The target is a bacterial MaoC-like domain-containing protein.

Target sequence: MTQLRSFADLEVGEVLELPFRINREQHEAFAALAGDHSLVHSDPEWAHSRGFDDVIVYGGVLLAKLSHLLGMHMPGGLGVSARWEIDYHAPLYLEEAALLVGELERKSEATRTVKIKYRIHAGERLIASGVARSLVLDDTLDDRAP

Starting minibinder sequence: MKRSRRELLESAREALALLREIYDSPPDGVDRGPVFDAFDYVEGLGDEELASLLDNFLAALKDPEERRRAYDKLVRAVREAGRQ

A model of the two together, with the target as the first chain:
């Protein structure tokens, strides 16, 4: 259930941890959505030949998990993304237990934006990290006029 | 890992250039890129107060006297942080 948090309700320093794993059905759904059938994602023998343990989870699926964190929790349902930055450090494999961690690092009153630093781990392995910036479009913006 | 002195000086110079551009031609709200870039550069300087000073400057853009005062205060603080 999406949280409808106002800008004022968001607190610098709050942290959210979201465990997840990607199964075959989700993997294939993204392949179909994106039309992305490249071999590192679709052909285990080719992936093995290139030094991967199996096909790897799409980078876009990791962004989909970021989208869930942002749209459902931090900042929640009144948020609109303005910028995403992501660095990919290591592959994630199907059925591997992963953890997305987000921290609200900053609020800008002037722009009504929040900066969220995040990372994705599989155990000790850092899979991805980055920053997301969201506008918070609560319904009181025009109420500040005299 | 801590940023090198060279990296801090460069971040400060980039921030100052962006702040001057924002001062001279305040953003119209359509392109948020320069504002986010400015936050990234001042954050890279490691002084927690700089982001608040930047926010104050951005809030002051529509009032010429407040804009000038907030700009001058922010620029001084960025220069100081870049020398650390």
């Amino acid at each position: 259930m999406t949280q409808l948090r106002s800008f004022a309700d968001l607190e610098v320093g709050e942290v959210l941890e979201l465990p997840f794993r990607i199964n075959r059905e989700q993997h294939e759904a993204f392949a179909a959505l994106a039309g992305d059938h490249s071999l590192v994602h679709s052909d285990p023998e080719w992936a093995h030949s290139r030094g991967f343990d199996d096909v790897i989870v799409y980078g876009g699926v990791l962004l989909a998990k970021l989208s869930h964190l942002l749209g459902m929790h931090m900042p929640g349902g009144l948020g609109v993304s303005a910028r995403w930055e992501i660095d990919y450090h290591a592959p994630l494999y199907l059925e591997e237990a992963a953890l997305l961690v987000g921290e609200l690092e900053r609020k800008s009153e002037a722009t009504r934006t929040v900066k969220i630093k995040y990372r994705i781990h599989a155990g000790e392995r850092l899979i991805a990290s980055g920053v997301a910036r969201s506008l918070v479009l609560d319904d009181t913006l025009d109420d500040r006029a005299p | 890992m801590k940023r090198s002195r060279r990296e801090l000086l460069e971040s400060a110079r980039e921030a100052l250039a962006l702040l001057r551009e924002i001062y001279d031609s305040p953003p119209d709200g359509v392109d948020r890129g320069p504002v986010f870039d400015a936050f990234d550069y001042v954050e890279g300087l490691g002084d927690e107060e700089l982001a608040s000073l930047l926010d104050n400057f951005l809030a002051a853009l529509k009032d010429p006297e407040e804009r000038r005062r907030a700009y001058d205060k922010l620029v001084r603080a960025v220069r100081e942080a870049g020398r650390q």

All structures and changes in binding described here are computed predictions, and none has been confirmed by measurement.

Can you tell me whether E43Y improves or worsens binding to the target? It is predicted to worsen it greatly. In the starting design, our first template, E43 on binder helix 2 lies near target E105 and forms salt bridges with target R106 and K115. Tyrosine has no charge to offer this pair, which may be why the new design cannot be placed reliably on the target.

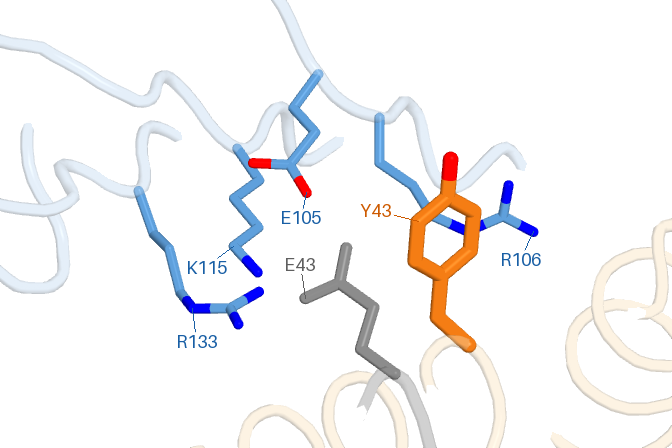
E43Y beside target E105, R106, K115 and R133, with the old side chain gray, the new one orange and target residues blue. In every panel, a dashed line is a polar contact in that particular model; some don't hold up in repeat predictions, and the text doesn't count them.

Does F36R weaken or strengthen the binder's grip? It weakens the predicted grip severely. F36, on helix 2, rests against target A82, R83, T113 and R133, whereas the mutant has no dependable modelled position. Replacing an aromatic ring with a positive charge between two target arginines probably spoils the packing and adds repulsion.

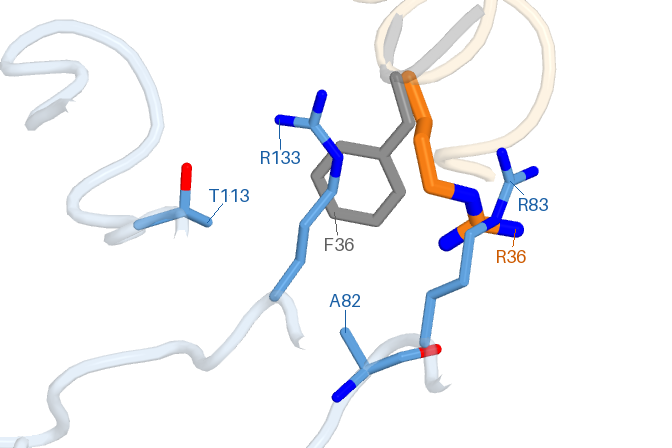
F36R laid onto the earlier design's pose, with target A82, R83, T113 and R133.

Does R32I reduce how well the binder holds on? Yes, the computed hold is much reduced. R32 of helix 2 lies against target L135, a reminder that arginine can pack as well as carry charge. With isoleucine, the arrangement of the complex becomes uncertain. A shorter side chain that branches near the backbone may fit poorly here.

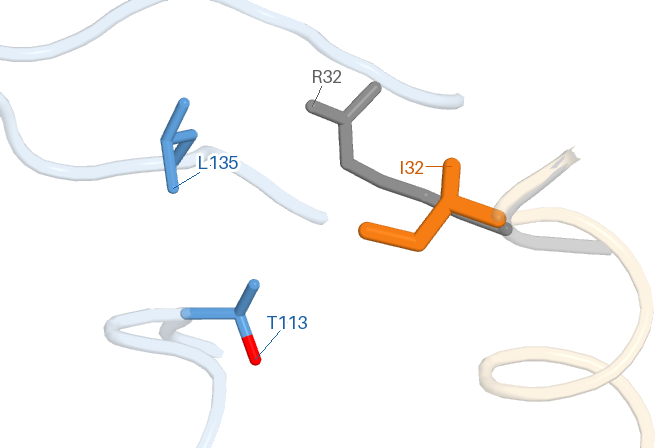
R32I with target T113 and L135.

Does E43W improve or impair binding? It impairs it greatly, by prediction. Tryptophan cannot supply the glutamate's salt bridges to target R106 and K115, and no trustworthy complex emerges. As with tyrosine, a broad ring seems a poor substitute for a negative charge beside these basic residues.

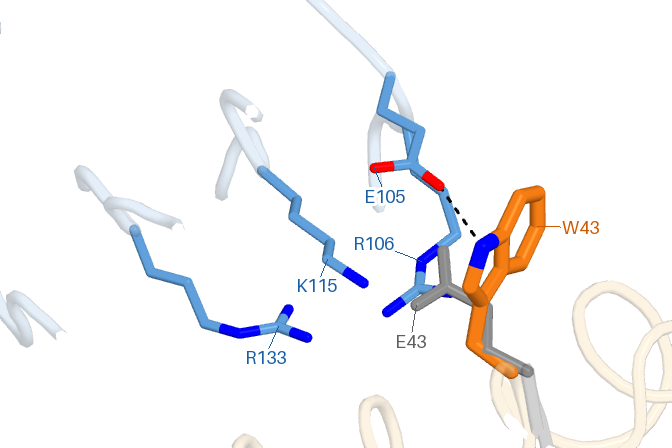
E43W with target E105, R106, K115 and R133.

Would R32V loosen or tighten the grip? It is expected to loosen it sharply. The template's arginine touches target L135, but the valine design finds no convincing placement. Valine shares isoleucine's short reach and early branching, which again suggests a problem of shape.

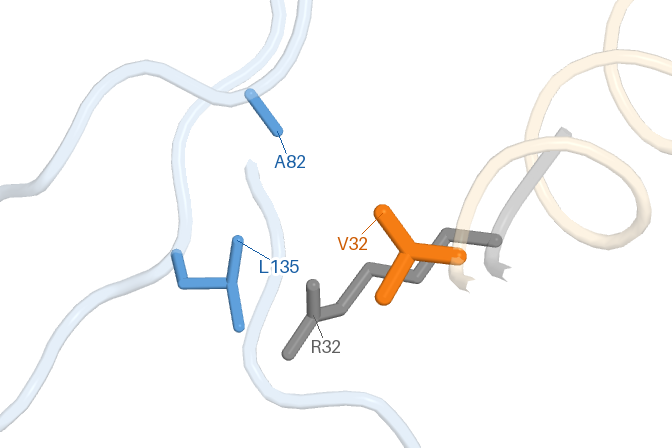
R32V with target A82 and L135.

Does A51W lessen the binder's hold? No, the predicted hold becomes much firmer. On helix 3, alanine reaches only target R106, while tryptophan lies along target strand residues R106, K107 and S108. Binder E48 also gains a salt bridge with target R106. The large ring probably helps by covering surface that a methyl group leaves open. This design becomes the template.

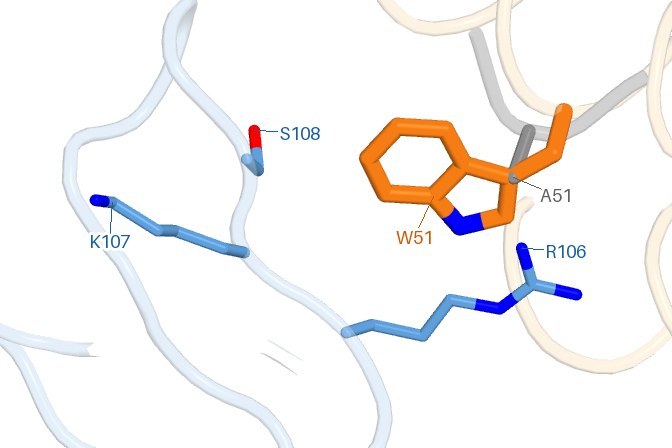
A51W with target R106, K107 and S108.

Can you tell whether E43Q improves or worsens binding? It worsens predicted binding greatly. Glutamine still leans on target R106 and makes hydrogen bonds to target E105 and K115, but the glutamate's salt bridges disappear. Elsewhere, binder D40 pairs with target K115, and binder W51 loses touch with target K107 and S108. Since the side chain keeps nearly the same shape, its charge appears to matter, even with the acidic target E105 nearby.

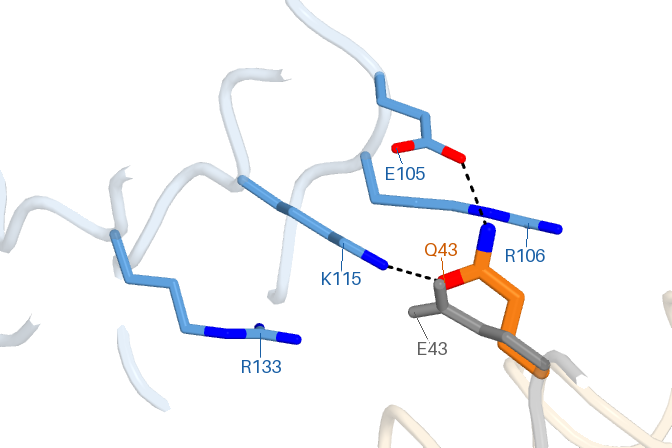
E43Q with target E105, R106, K115 and R133.

Does D37A weaken or strengthen the grip? It weakens the modelled grip. D37 on helix 2 forms a salt bridge with target R83, which alanine only grazes. Binder A59 gains contact with target A110, while binder E43 stops resting against target R106. Losing the charge pair is the likeliest cause.

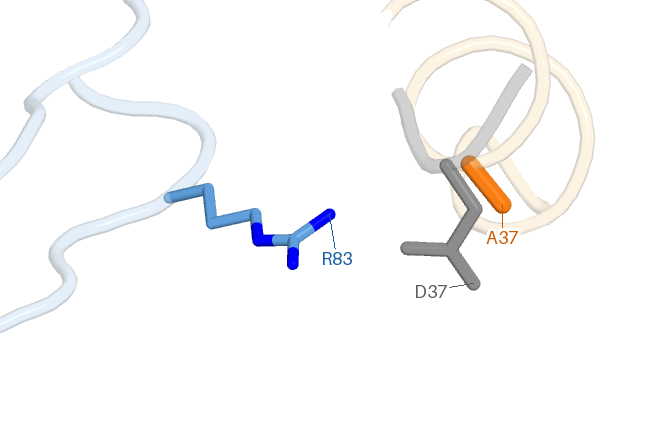
D37A with target R83.

Is the hold reduced by F39D? Yes, the predicted hold falls steeply. In the template, F39 of helix 2 sits against target S108; with aspartate, the binder cannot be positioned with confidence. An acid is costly to shield from water, so it may be ill suited to a place that a nonpolar ring fills.

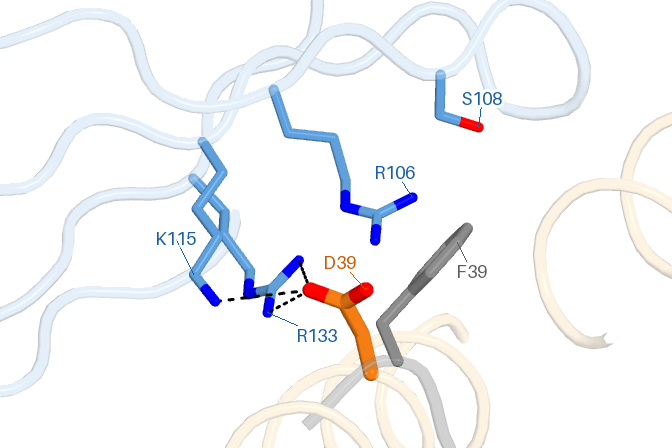
F39D with target R106, S108, K115 and R133.

Can you tell me whether W51E improves or worsens binding to the target? It worsens computed binding severely. Glutamate touches target R106 and forms a salt bridge with it, but gives up the tryptophan's contacts with target K107 and S108. Binder E48 also loses its own bridge to that arginine. The design seems merely to trade one charge pair for another while sacrificing the ring's coverage.

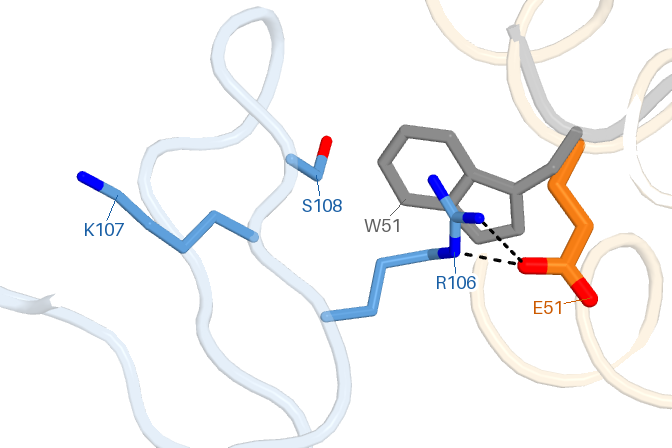
W51E with target R106, K107 and S108.

Would you expect E43D to weaken or strengthen the grip? The prediction is that it weakens it. Aspartate keeps the salt bridges to target R106 and K115 and is no longer close to target E105, but it loses the packing against R106. Glutamate's extra methylene therefore seems useful in addition to its charge.

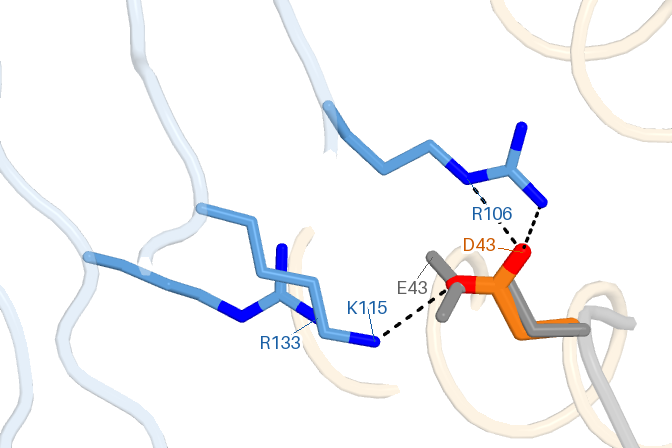
E43D with target R106, K115 and R133.

Does F36Y reduce how well the binder holds the target? Yes, the modelled hold is reduced. Tyrosine retains the contacts with target A82, R83 and R133 but loses target T113. Binder R32 also parts from target L135, although binder A59 now meets target A110. The added hydroxyl may shift a ring that already fits closely.

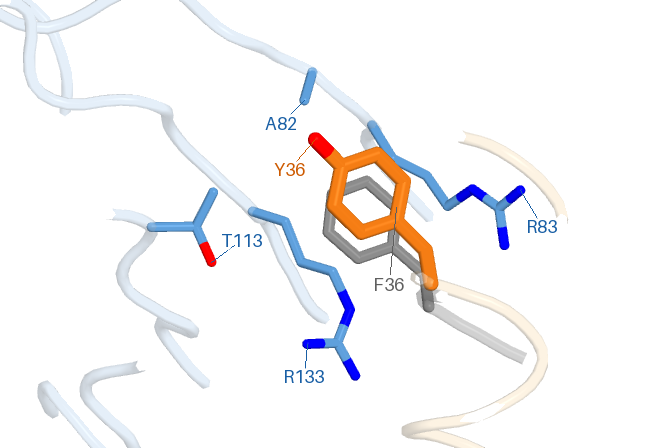
F36Y with target A82, R83, T113 and R133.

Will F39E improve or worsen binding? It is predicted to worsen it greatly. Glutamate exchanges the ring's contact with target S108 for a salt bridge to target R133. Binder F36 gains a backbone hydrogen bond to that arginine, and binder D40 a bridge to target K115. However, binder W51 and D55 lose their packing against target K107 and S108, respectively. The new polar contacts apparently cannot repay the lost fit.

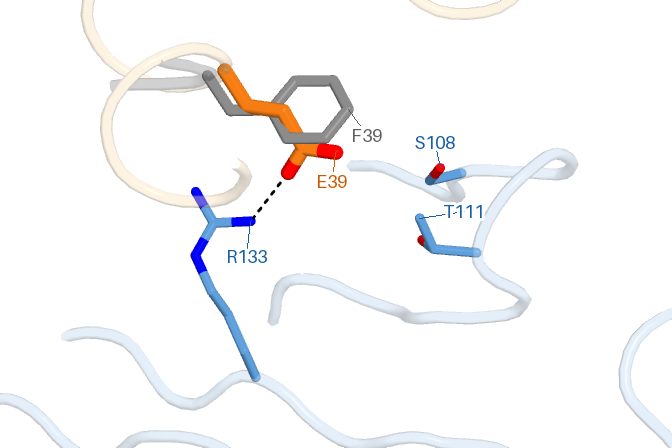
F39E with target S108, T111 and R133.

Is the grip weaker or stronger with E48Y? Far weaker, in the prediction. At this helix 3 position, tyrosine lies against target R106 where glutamate forms a salt bridge. Binder E43 loses both its bridge and its packing with that arginine and settles against target K115, while binder D40 gains a bridge to target R83. Depriving target R106 of its acidic partners probably accounts for the drop.

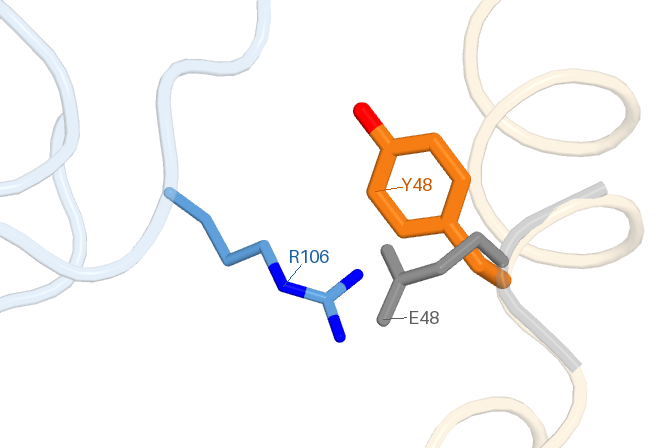
E48Y with target R106.

Does D55T diminish the hold? Yes, the computed hold is greatly diminished. D55 on helix 3 nestles against target S108 and hydrogen-bonds to it and to the backbone of target loop residues E109 and A110. Threonine merely brushes A110. Binder W51 also loses target K107, while binder F39 picks up target R133. The loop seems to need a carboxylate, which readily accepts hydrogen bonds from backbone amides.

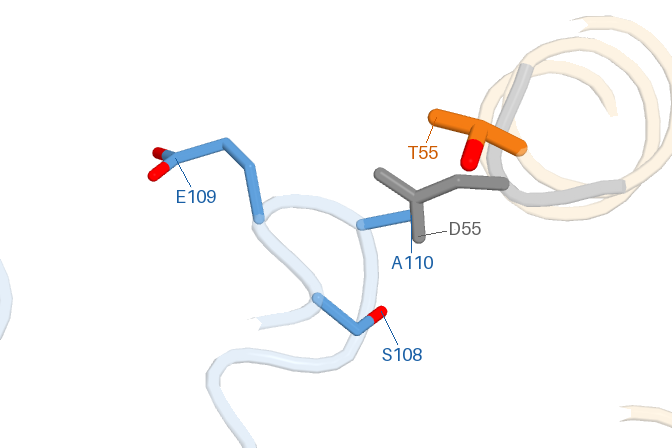
D55T with target S108, E109 and A110.

Can you tell me whether P34V improves or worsens binding? It improves predicted binding. Neither proline nor valine at this helix 2 position keeps a lasting contact with the target, so the contacts do not explain the gain. One possibility is that removing proline, which lacks a backbone amide hydrogen, steadies the helix. This design, P34V/A51W, becomes the template.

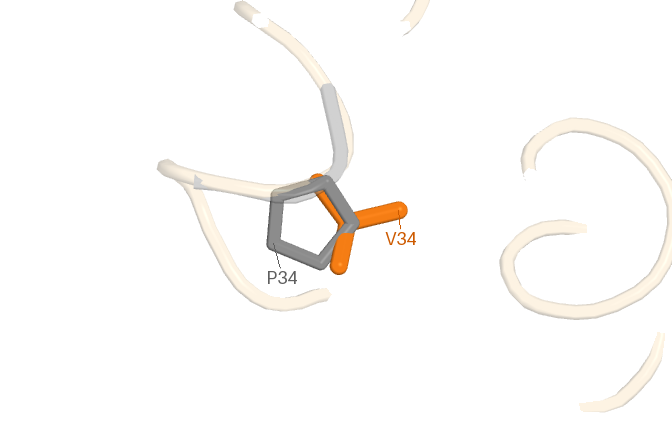
P34V, with no target residue close enough to be drawn.

Does R32G slacken or strengthen the grip? It slackens the predicted grip. Glycine has no side chain to lay against target L135, and a new contact between binder A59 and target A110 does not appear to compensate. Together with the isoleucine and valine designs, this suggests that arginine's reach is useful, although all three replacements also favor helices less than arginine does.

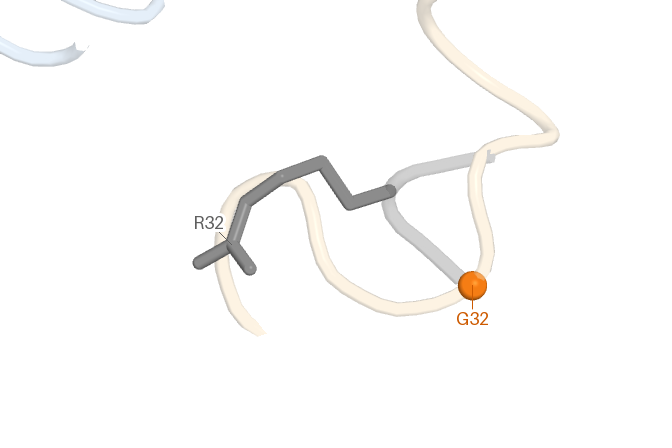
R32G, with the old binder laid onto the new pose and no target residue near enough to be drawn.

Does L58M reduce the binder's hold? Yes, the hold is predicted to drop. Leucine and methionine alike only skim target A110 and T111 from helix 3, so the direct contacts explain little. Binder W51 loses target K107 as binder F39 gains target R133, suggesting that the mutation acts by disturbing nearby packing.

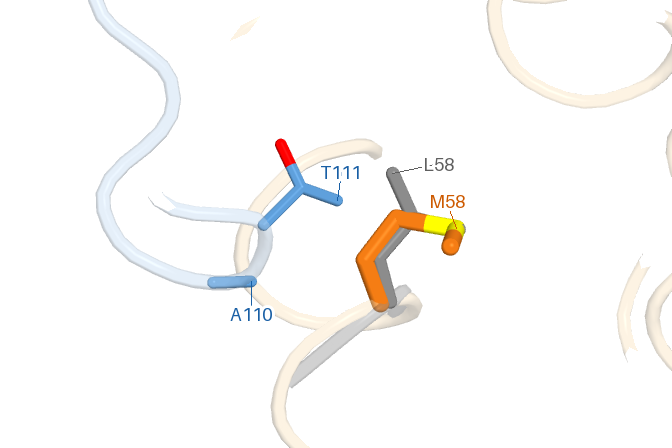
L58M with target A110 and T111.

Is binding improved or worsened by D40R? It is worsened, by prediction. D40 on helix 2 forms a salt bridge with target R133 while lying close to the like-charged target E85. Arginine pairs with E85 instead and gives up R133. A positive charge probably sits less comfortably among the target's surrounding basic residues, despite finding an acidic partner.

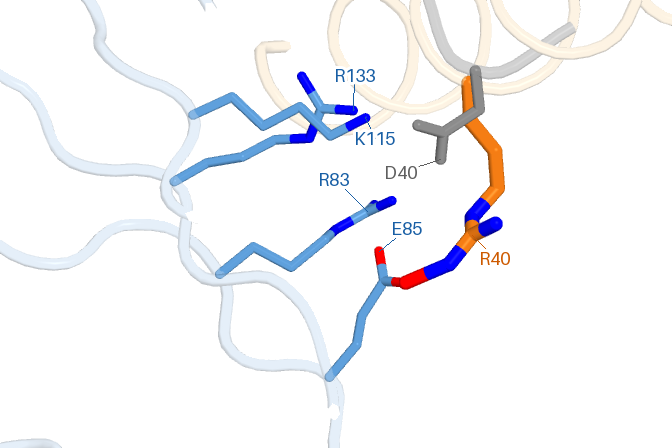
D40R with target R83, E85, K115 and R133.

The best design overall carries P34V/A51W. It is predicted to bind far better than the starting design, and its interface is modelled with confidence.

Final sequence: MKRSRRELLESAREALALLREIYDSPPDGVDRGVVFDAFDYVEGLGDEELWSLLDNFLAALKDPEERRRAYDKLVRAVREAGRQ

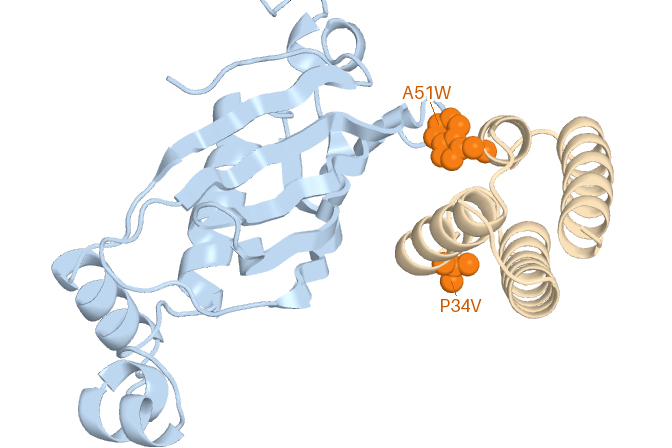
The whole final complex, with the target pale blue, the binder pale orange and the side chains of P34V/A51W as orange spheres.

The predictions favor a binder that lays aromatic rings on this target's strands and meets its basic residues with acids. The preferred packing comes from tryptophan at binder position 51 across target R106, K107 and S108, phenylalanine at 36 against target A82, R83, T113 and R133, and phenylalanine at 39 against target S108. The long arginine at binder position 32 adds contact with target L135. Where there is little or no direct contact, the predictions prefer valine to proline at binder position 34 and leucine to methionine at 58.

Among the favored acids, binder D37 pairs with target R83, binder D40 with target R133, and binder E48 with target R106. Binder position 43 does best with both the charge and the length of glutamate, which in the final model rests on target R106 and bridges to target K115 and R133. Binder D55 supplies hydrogen bonds to target S108 and the loop backbone that follows it.

The predictions argue against neutralizing or reversing these acids, shortening binder R32 or E43, and adding even a hydroxyl to binder F36. They also disfavor swapping the rings for the charged residues tried here: at binder positions 39 and 51, a new salt bridge comes with lost packing and much weaker predicted binding.